# Mutating a nanobody against an Achromobacter cupin

The surface covered by this nanobody lay across several strands and adjoining loops of a Cupin 2 conserved barrel domain-containing protein from Achromobacter. It offered a mixture of prolines, small aliphatic side chains, glutamines and glutamates. All structures and outcomes here came from structure prediction, and no binding was measured.

Target sequence: MALKHAAFLDVIDLRTLHCEHGEAVSVSLMKTAHMQLLQLVLPAGRGLPQHAVAGEITIHCLTGEVEVTSPAGIHQLRENQLMALAAHEPHALQGVRDATVLVTVLHAA

Starting nanobody: QVQLQESGGGSVQAGGSLKLSCAASGRIFSIIFMGWFRQAPGQDREFVATIFDNGYTYYADSVKGRFTISRDNAKNTGYLQMNSLKPEDTAVYYCAAVVRLPDDPIRAKQYWGQGTQVTVSS

Predicted complex (target, then binder):
Amino acid sequence: MALKHAAFLDVIDLRTLHCEHGEAVSVSLMKTAHMQLLQLVLPAGRGLPQHAVAGEITIHCLTGEVEVTSPAGIHQLRENQLMALAAHEPHALQGVRDATVLVTVLHAA
Amino acid sequence: QVQLQESGGGSVQAGGSLKLSCAASGRIFSIIFMGWFRQAPGQDREFVATIFDNGYTYYADSVKGRFTISRDNAKNTGYLQMNSLKPEDTAVYYCAAVVRLPDDPIRAKQYWGQGTQVTVSS
């Protein structure tokens, strides 16, 4: 089953988690020519492998606590905290407590 | 505690090569990434290169194609091969690592080396 992306003007309720086989999963919420919104589910000790993206991003901790690591430093994000990363900046992301995260990716045209 | 020890710095003529090493010692659960920064006199410290535990590498534009980063996980050691060196590469090079310790494998910690001088003469 694939989750349909939201369109412009759709209201996205970030309190809603998407489940597969009874477990909350990370999903792509919206993808446009210049932007993607991702809702990540990161249990404590779990995360995304390190990578870099061609666009600027924001990482917004919605619930719980996550750790963003980069070559420049280690940053803790608690509920309703966010940070932005420059294009191509490598980073890793890991749940410290069971967390949900909104990631916004902005691409150049 | 974790300590980082750089080696391999020195003086070379423009066009020459150097290989830097950064050995991590102490009790380490895992090394998330190792990398190098550099600082020339009167300048801010700038990013040079990093390598992650899955082998992904990332370079500053100023060194792409000339520098190659690698790591030996068995030795907890990272390497920076610097080829085609230019006078503007002259700086103190600092190793940095982000690690997880056995006592708390969930939260990462960052460590820095003392720095090693690289001098490239024209």
């Amino acid at each position: 089953m694939a989750l349909k992306h939201a369109a412009f003007l759709d209201v996205i309720d970030l309190r809603t988690l998407h489940c597969e086989h009874g477990e909350a999963v990370s999903v792509s919420l919206m993808k446009t020519a210049h932007m993607q919104l991702l809702q990540l589910v990161l249990p404590a000790g779990r995360g995304l492998p390190q990578h870099a993206v061609a666009g600027e991003i924001t990482i917004h901790c919605l619930t719980g606590e996550v750790e963003v690591t980069s070559p420049a430093g280690i940053h803790q994000l608690r509920e309703n905290q966010l940070m932005a990363l420059a294009a191509h900046e490598p980073h890793a992301l890991q749940g410290v407590r069971d967390a949900t995260v909104l990631v916004t990716v902005l691409h150049a045209a | 505690q974790v300590q980082l020890q750089e080696s391999g710095g020195g003086s070379v003529q423009a066009g020459g090569s150097l290989k830097l090493s950064c050995a991590a010692s102490g009790r380490i659960f895992s090394i998330i990434f190792m990398g190098w920064f550099r600082q020339a006199p009167g300048q801010d410290r700038e990013f040079v290169a990093t390598i992650f535990d899955n082998g992904y590498t990332y370079y500053a534009d100023s060194v792409k194609g000339r520098f190659t980063i690698s790591r030996d996980n068995a030795k907890n050691t990272g390497y920076l091969q610097m080829n085609s060196l230019k006078p503007e590469d002259t700086a103190v090079y600092y190793c940095a690592a982000v690690v997880r310790l056995p006592d708390d494998p969930i939260r990462a910690k960052q460590y820095w080396g003392q720095g090693t001088q690289v001098t490239v003469s024209s």

Numbering runs sequentially along each chain, with no antibody scheme. At the start, the binder's CDR1, CDR2 and framework gathered around target loop residues Q50, P71 and P90, while CDR3 lay across strands bearing target E65, E67, I74 and V96. Each variant was compared with the best design so far, called the working design.

## 1. Y to R at position 56, Y to F at 58, R to N at 107

With these three mutations, the target was predicted to be held more weakly. In CDR2, Y56 had only grazed target A52, while Y58 had packed against target H88 and P90 and hydrogen-bonded to the H88 backbone. In CDR3, R107 had formed a salt bridge with target E65, hydrogen-bonded to Q76 and rested on V96.

The variant could not be placed reliably. Phenylalanine lacks the tyrosine hydroxyl and asparagine lacks the arginine charge, but no single mutation could be blamed. The starting design was kept.

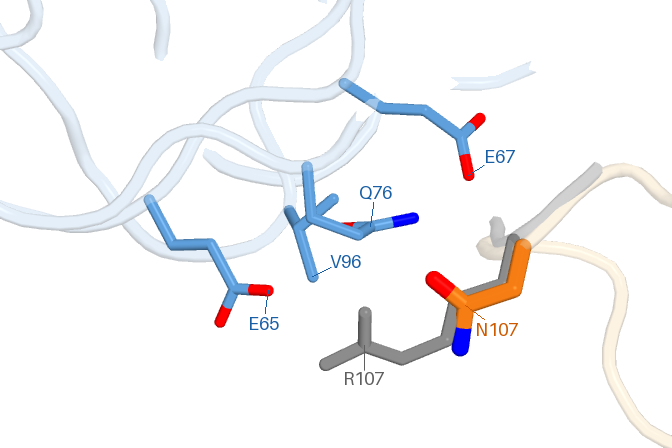
R to N at 107, with the variant laid onto the earlier design's pose near target E65, E67, Q76 and V96; close-ups show the old side chain in gray, the new in orange and target residues in blue. The close-ups each come from a single predicted structure, whose polar contacts are dashed; the text counts only contacts that most of the models share.

## 2. A to I at position 108

Given isoleucine at this CDR3 position, the model expected diminished binding. A108 had hydrogen-bonded through its backbone to target E67, and the variant had no dependable pose. A bulky, branched side chain may have kept that backbone from approaching the target strand. Alanine stayed.

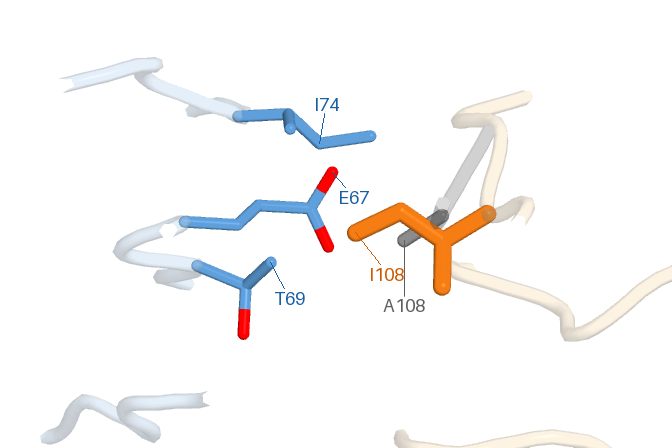
A to I at 108, laid onto the earlier design's pose beside target E67, T69 and I74.

## 3. R to K at position 107

By the model's reckoning, the lysine variant was a weaker binder than the working design. It preserved the positive charge facing target E65, yet its position on the target was uncertain. Charge alone was apparently insufficient: arginine reaches farther, and its flat guanidinium group can donate hydrogen bonds in several directions. R107 was retained.

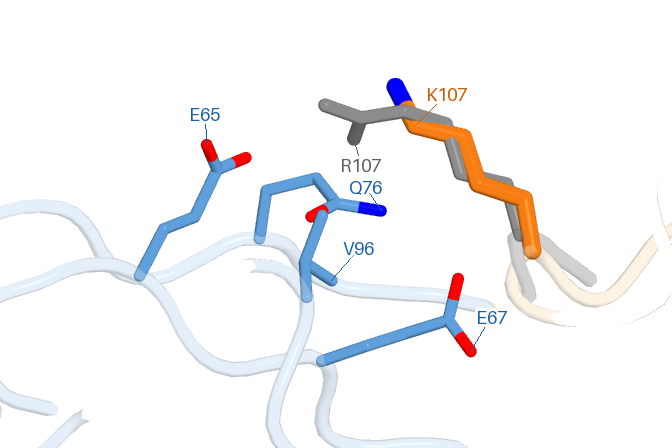
R to K at 107, with target E65, E67, Q76 and V96.

## 4. Y to R at position 58

Predicted affinity went down with arginine here. The CDR2 tyrosine had lain against target H88 and P90, and no convincing complex emerged once it was replaced. A long, charged side chain may have been awkward to accommodate beside the proline. The mutation was dropped.

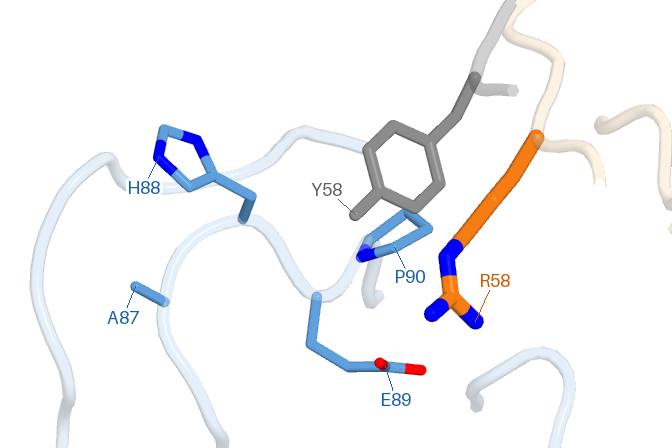
Y to R at 58, with target A87, H88, E89 and P90.

## 5. R to I at position 100

The computed change in binding was a decrease. R100, in CDR3, had hydrogen-bonded to target Q94, which an isoleucine side chain cannot do. The model did not settle on a pose, so the loss of this polar link was only a plausible cause. Arginine remained.

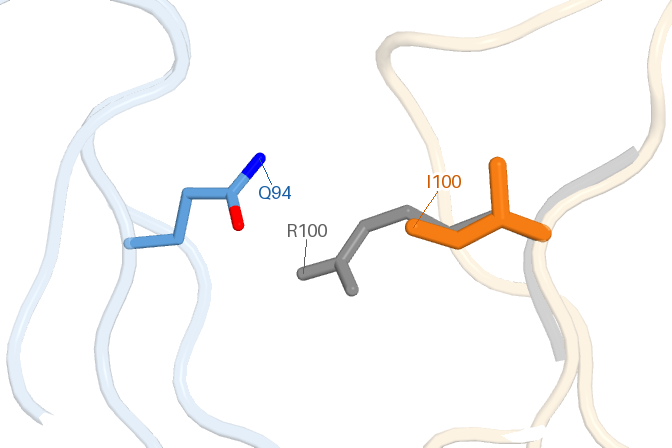
R to I at 100, laid onto the earlier design's pose near target Q94.

## 6. R to S at position 100

With serine adopted instead, the target was again expected to be held more weakly. Serine can form hydrogen bonds, but it was probably too short to replace the one from R100 to target Q94, and the pose was unresolved. Together with isoleucine, this suggested a need for both reach and polarity. The working design was unchanged.

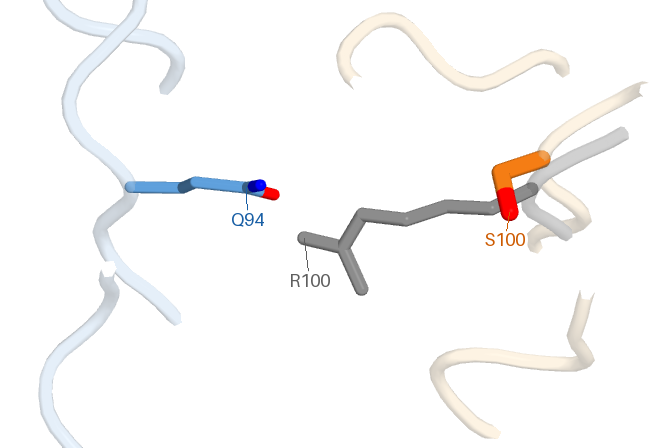
R to S at 100, with target Q94.

## 7. R to E at position 107

Given this charge reversal, the model expected poorer binding. Where arginine had paired with target E65, glutamate would have brought a like charge, with target E67 also nearby. Repulsion was a reasonable inference, although no trustworthy pose showed it, and the lysine result implied that losing arginine's shape also mattered. R107 stayed.

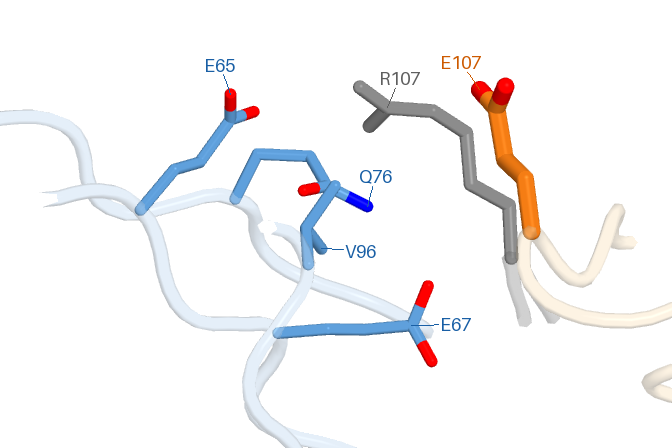
R to E at 107, with target E65, E67, Q76 and V96.

## 8. Y to A at position 58

The model reckoned the alanine variant a stronger binder than the working design. It gave up the tyrosine's hydrogen bond and packing at target H88, leaving only a faint touch on P90. These contacts did not explain the gain. Since arginine had fared worse here, a small side chain may simply have let CDR2 settle more comfortably. A58 entered the working design.

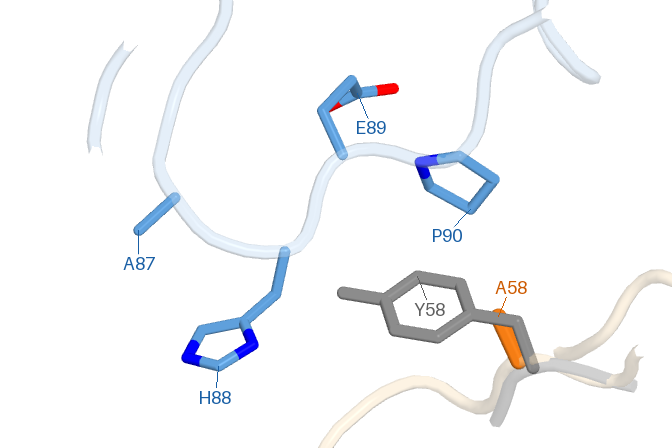
Y to A at 58, with target A87, H88, E89 and P90.

## 9. F to W at position 33

Predicted affinity fell with tryptophan at this CDR1 position. F33 had packed against target T69, S70, P71 and H91, whereas the variant could not be docked with any certainty. The larger ring may have fitted poorly among the binder side chains then surrounding it. Phenylalanine was kept.

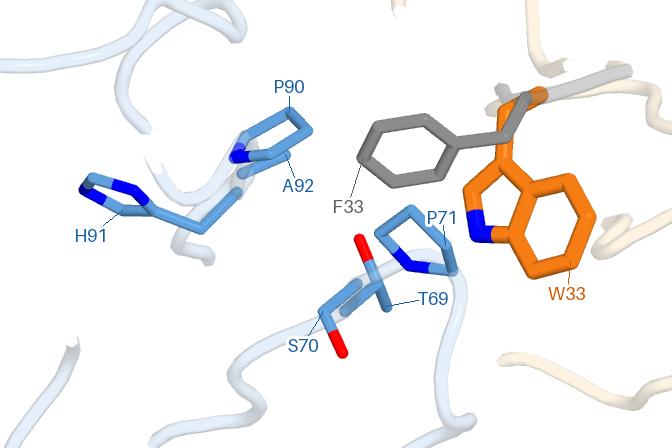
F to W at 33, with target T69, S70, P71, P90, H91 and A92.

## 10. I to N at position 106

The computed change in binding was a large decrease. I106, in CDR3, had packed on target V96 while its backbone hydrogen-bonded to Q94. The asparagine variant had no well-defined placement. Its amide was a poor match for valine, and losing the hydrophobic contact may also have loosened the backbone bond. The mutation was rejected.

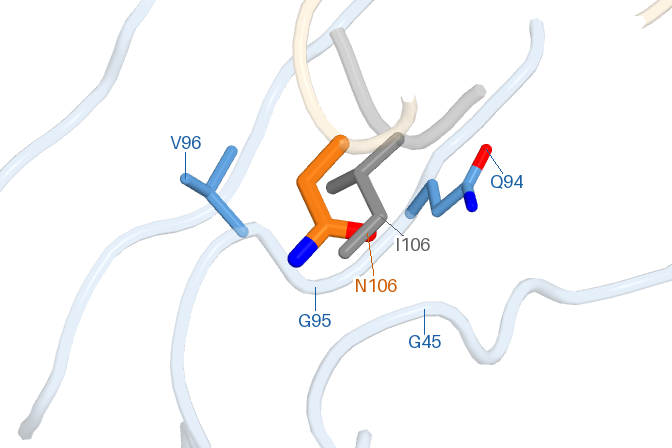
I to N at 106, with target G45, Q94, G95 and V96.

## 11. S to I at position 30, F to W at 52, A to S at 108

With all three adopted, the target was predicted to be held more tightly. Position 30, in CDR1, made no persistent contact before or after. In CDR2, F52 had packed on target Q50, H51 and P90. W52 left H51 but kept the others and spread onto T69, S70, P71 and H91. In CDR3, S108 preserved alanine's backbone bond to target E67 and its packing on I74, and added a side-chain hydrogen bond to E67.

Elsewhere, binder N54 gained a hydrogen bond to the target Q50 backbone, binder Y56 packed on Q50, and binder I106 reached target G45. Framework F37 lost target P71 and A72, and binder R107 lost its bond to target Q76. The broader ring and the new hydroxyl were both plausible contributors, but neither was tested alone. All three mutations were carried forward.

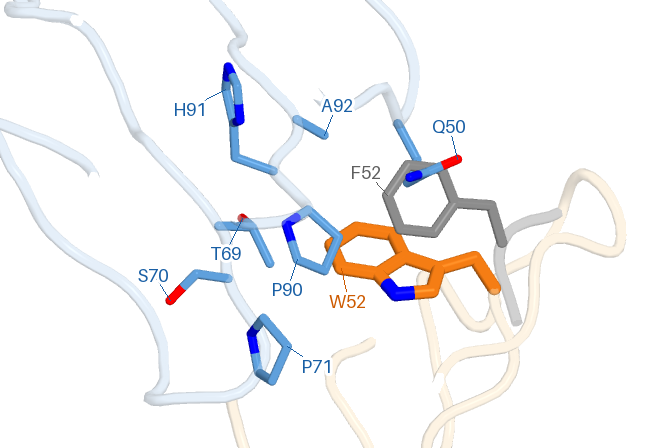
F to W at 52, with target Q50, T69, S70, P71, P90, H91 and A92.

## 12. I to Y at position 106

Given tyrosine, the model expected greatly diminished binding. I106 had packed on target G45 and V96, with its backbone bonded to Q94. Y106 lay against A44 and G45 but lost both V96 and the backbone bond, and binder W52 came away from target P71. With the asparagine result, this suggested that the site suited a compact hydrophobic side chain. Isoleucine remained.

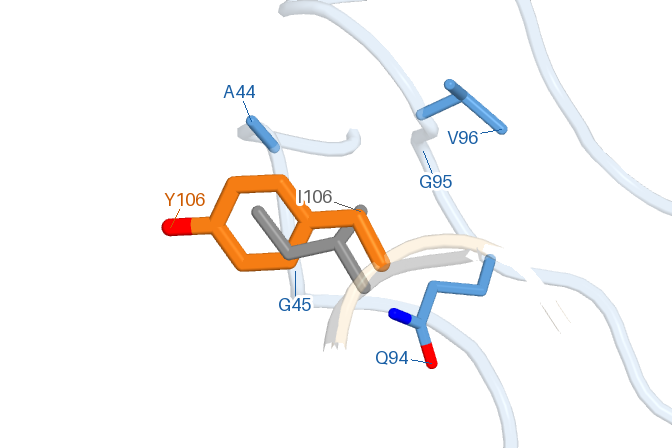
I to Y at 106, with target A44, G45, Q94, G95 and V96.

## 13. V to L at position 98

By the model's reckoning, the leucine variant was a far weaker binder than the working design. V98, in CDR3, had packed against target T69 and I74, and the variant had no credible pose. Leucine is also hydrophobic, but it is longer and branches farther from the backbone, so it may have overfilled a snug space. Valine was retained.

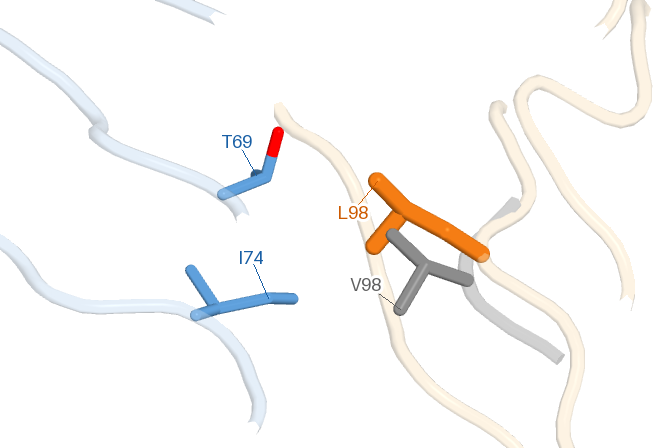
V to L at 98, with target T69 and I74.

## 14. S to D at position 108

Predicted affinity dropped sharply. S108 had bonded to target E67 through both backbone and hydroxyl while touching I74. Aspartate would have replaced a hydrogen-bond donor with a negative charge beside that glutamate, and the model found no firm arrangement for the complex. Along with isoleucine, this pointed to a position suited to small, uncharged residues. Serine stayed.

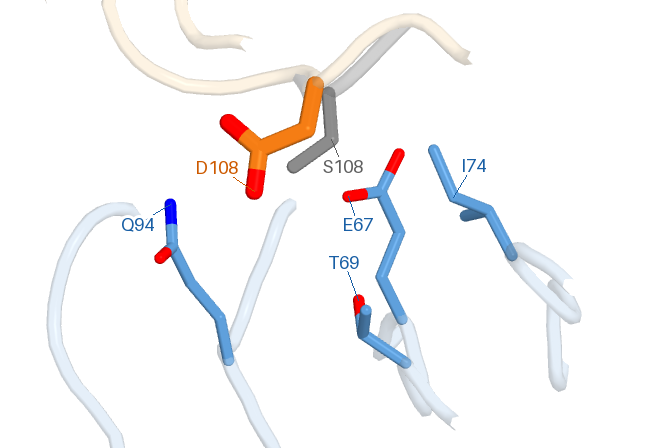
S to D at 108, with target E67, T69, I74 and Q94.

## 15. F to W at position 33

The computed change in binding was an increase. F33 had been packing on target T69, S70 and P71. W33 gave up T69, kept the other contacts and hydrogen-bonded to the S70 backbone, which the indole NH can do and a phenyl ring cannot.

The same mutation had fared worse in variant 9, before positions 30, 52 and 108 changed. W52, which touched the same target stretch, may have altered the fit, but its role was not isolated. W33 joined the working design.

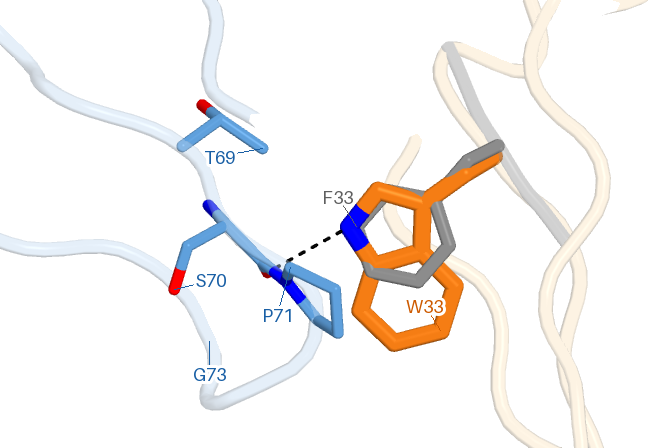
F to W at 33, with target T69, S70, P71 and G73.

## 16. W to N at position 33

With asparagine adopted, the target was expected to be held more weakly. N33 kept the hydrogen bond to the target S70 backbone but lost the packing on S70 and P71. Binder W52 picked up target A92, apparently without making up the difference. The ring's surface therefore seemed to matter alongside the hydrogen bond, and W33 was kept.

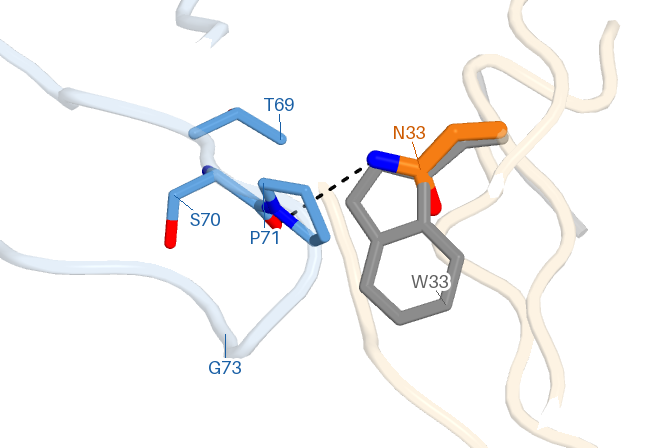
W to N at 33, with target T69, S70, P71 and G73.

## The best design and what the target favored

Variant 15 was the best overall, carrying S to I at 30, F to W at 33, F to W at 52, Y to A at 58 and A to S at 108. It was predicted to bind far better than the starting design, although its modelled interface was only moderately confident.

Final nanobody: QVQLQESGGGSVQAGGSLKLSCAASGRIFIIIWMGWFRQAPGQDREFVATIWDNGYTAYADSVKGRFTISRDNAKNTGYLQMNSLKPEDTAVYYCAAVVRLPDDPIRSKQYWGQGTQVTVSS

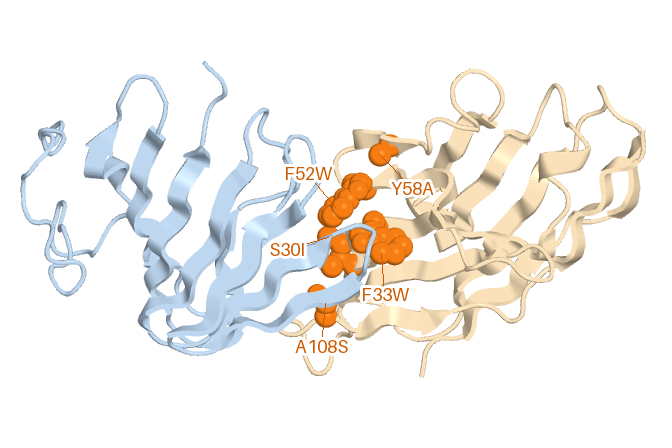
The whole final complex, with the target in pale blue, the binder in pale orange and side chains that differ from the start as orange spheres.

Around target S70, P71 and P90, the predictions favored broad aromatic packing. Binder W52 spanned this patch, while W33 combined packing with a hydrogen bond to the target backbone and helped only after the mutations at 30, 52 and 108 were in place. Binder F47 and T50 also rested on target P71, and binder N54 and Y56 engaged target Q50. At binder position 58, alanine was preferred to tyrosine or arginine.

Along the strands, the predictions favored closely fitted aliphatic residues and well-placed hydrogen-bond donors. Binder V98 suited target T69 and I74, and binder I106 suited target A44, G45 and V96. Arginine was preferred at binder 107, facing target E65, and at binder 100, which in the final design bonded to target Q94 and formed a salt bridge with E67. Binder 108 suited a small, neutral residue such as serine.

The changes to avoid, by these predictions, were acidic residues at 107 or 108, shorter replacements for either arginine, added bulk at 98, 106 or 108, and a small polar side chain in place of the packing at 33 or 106.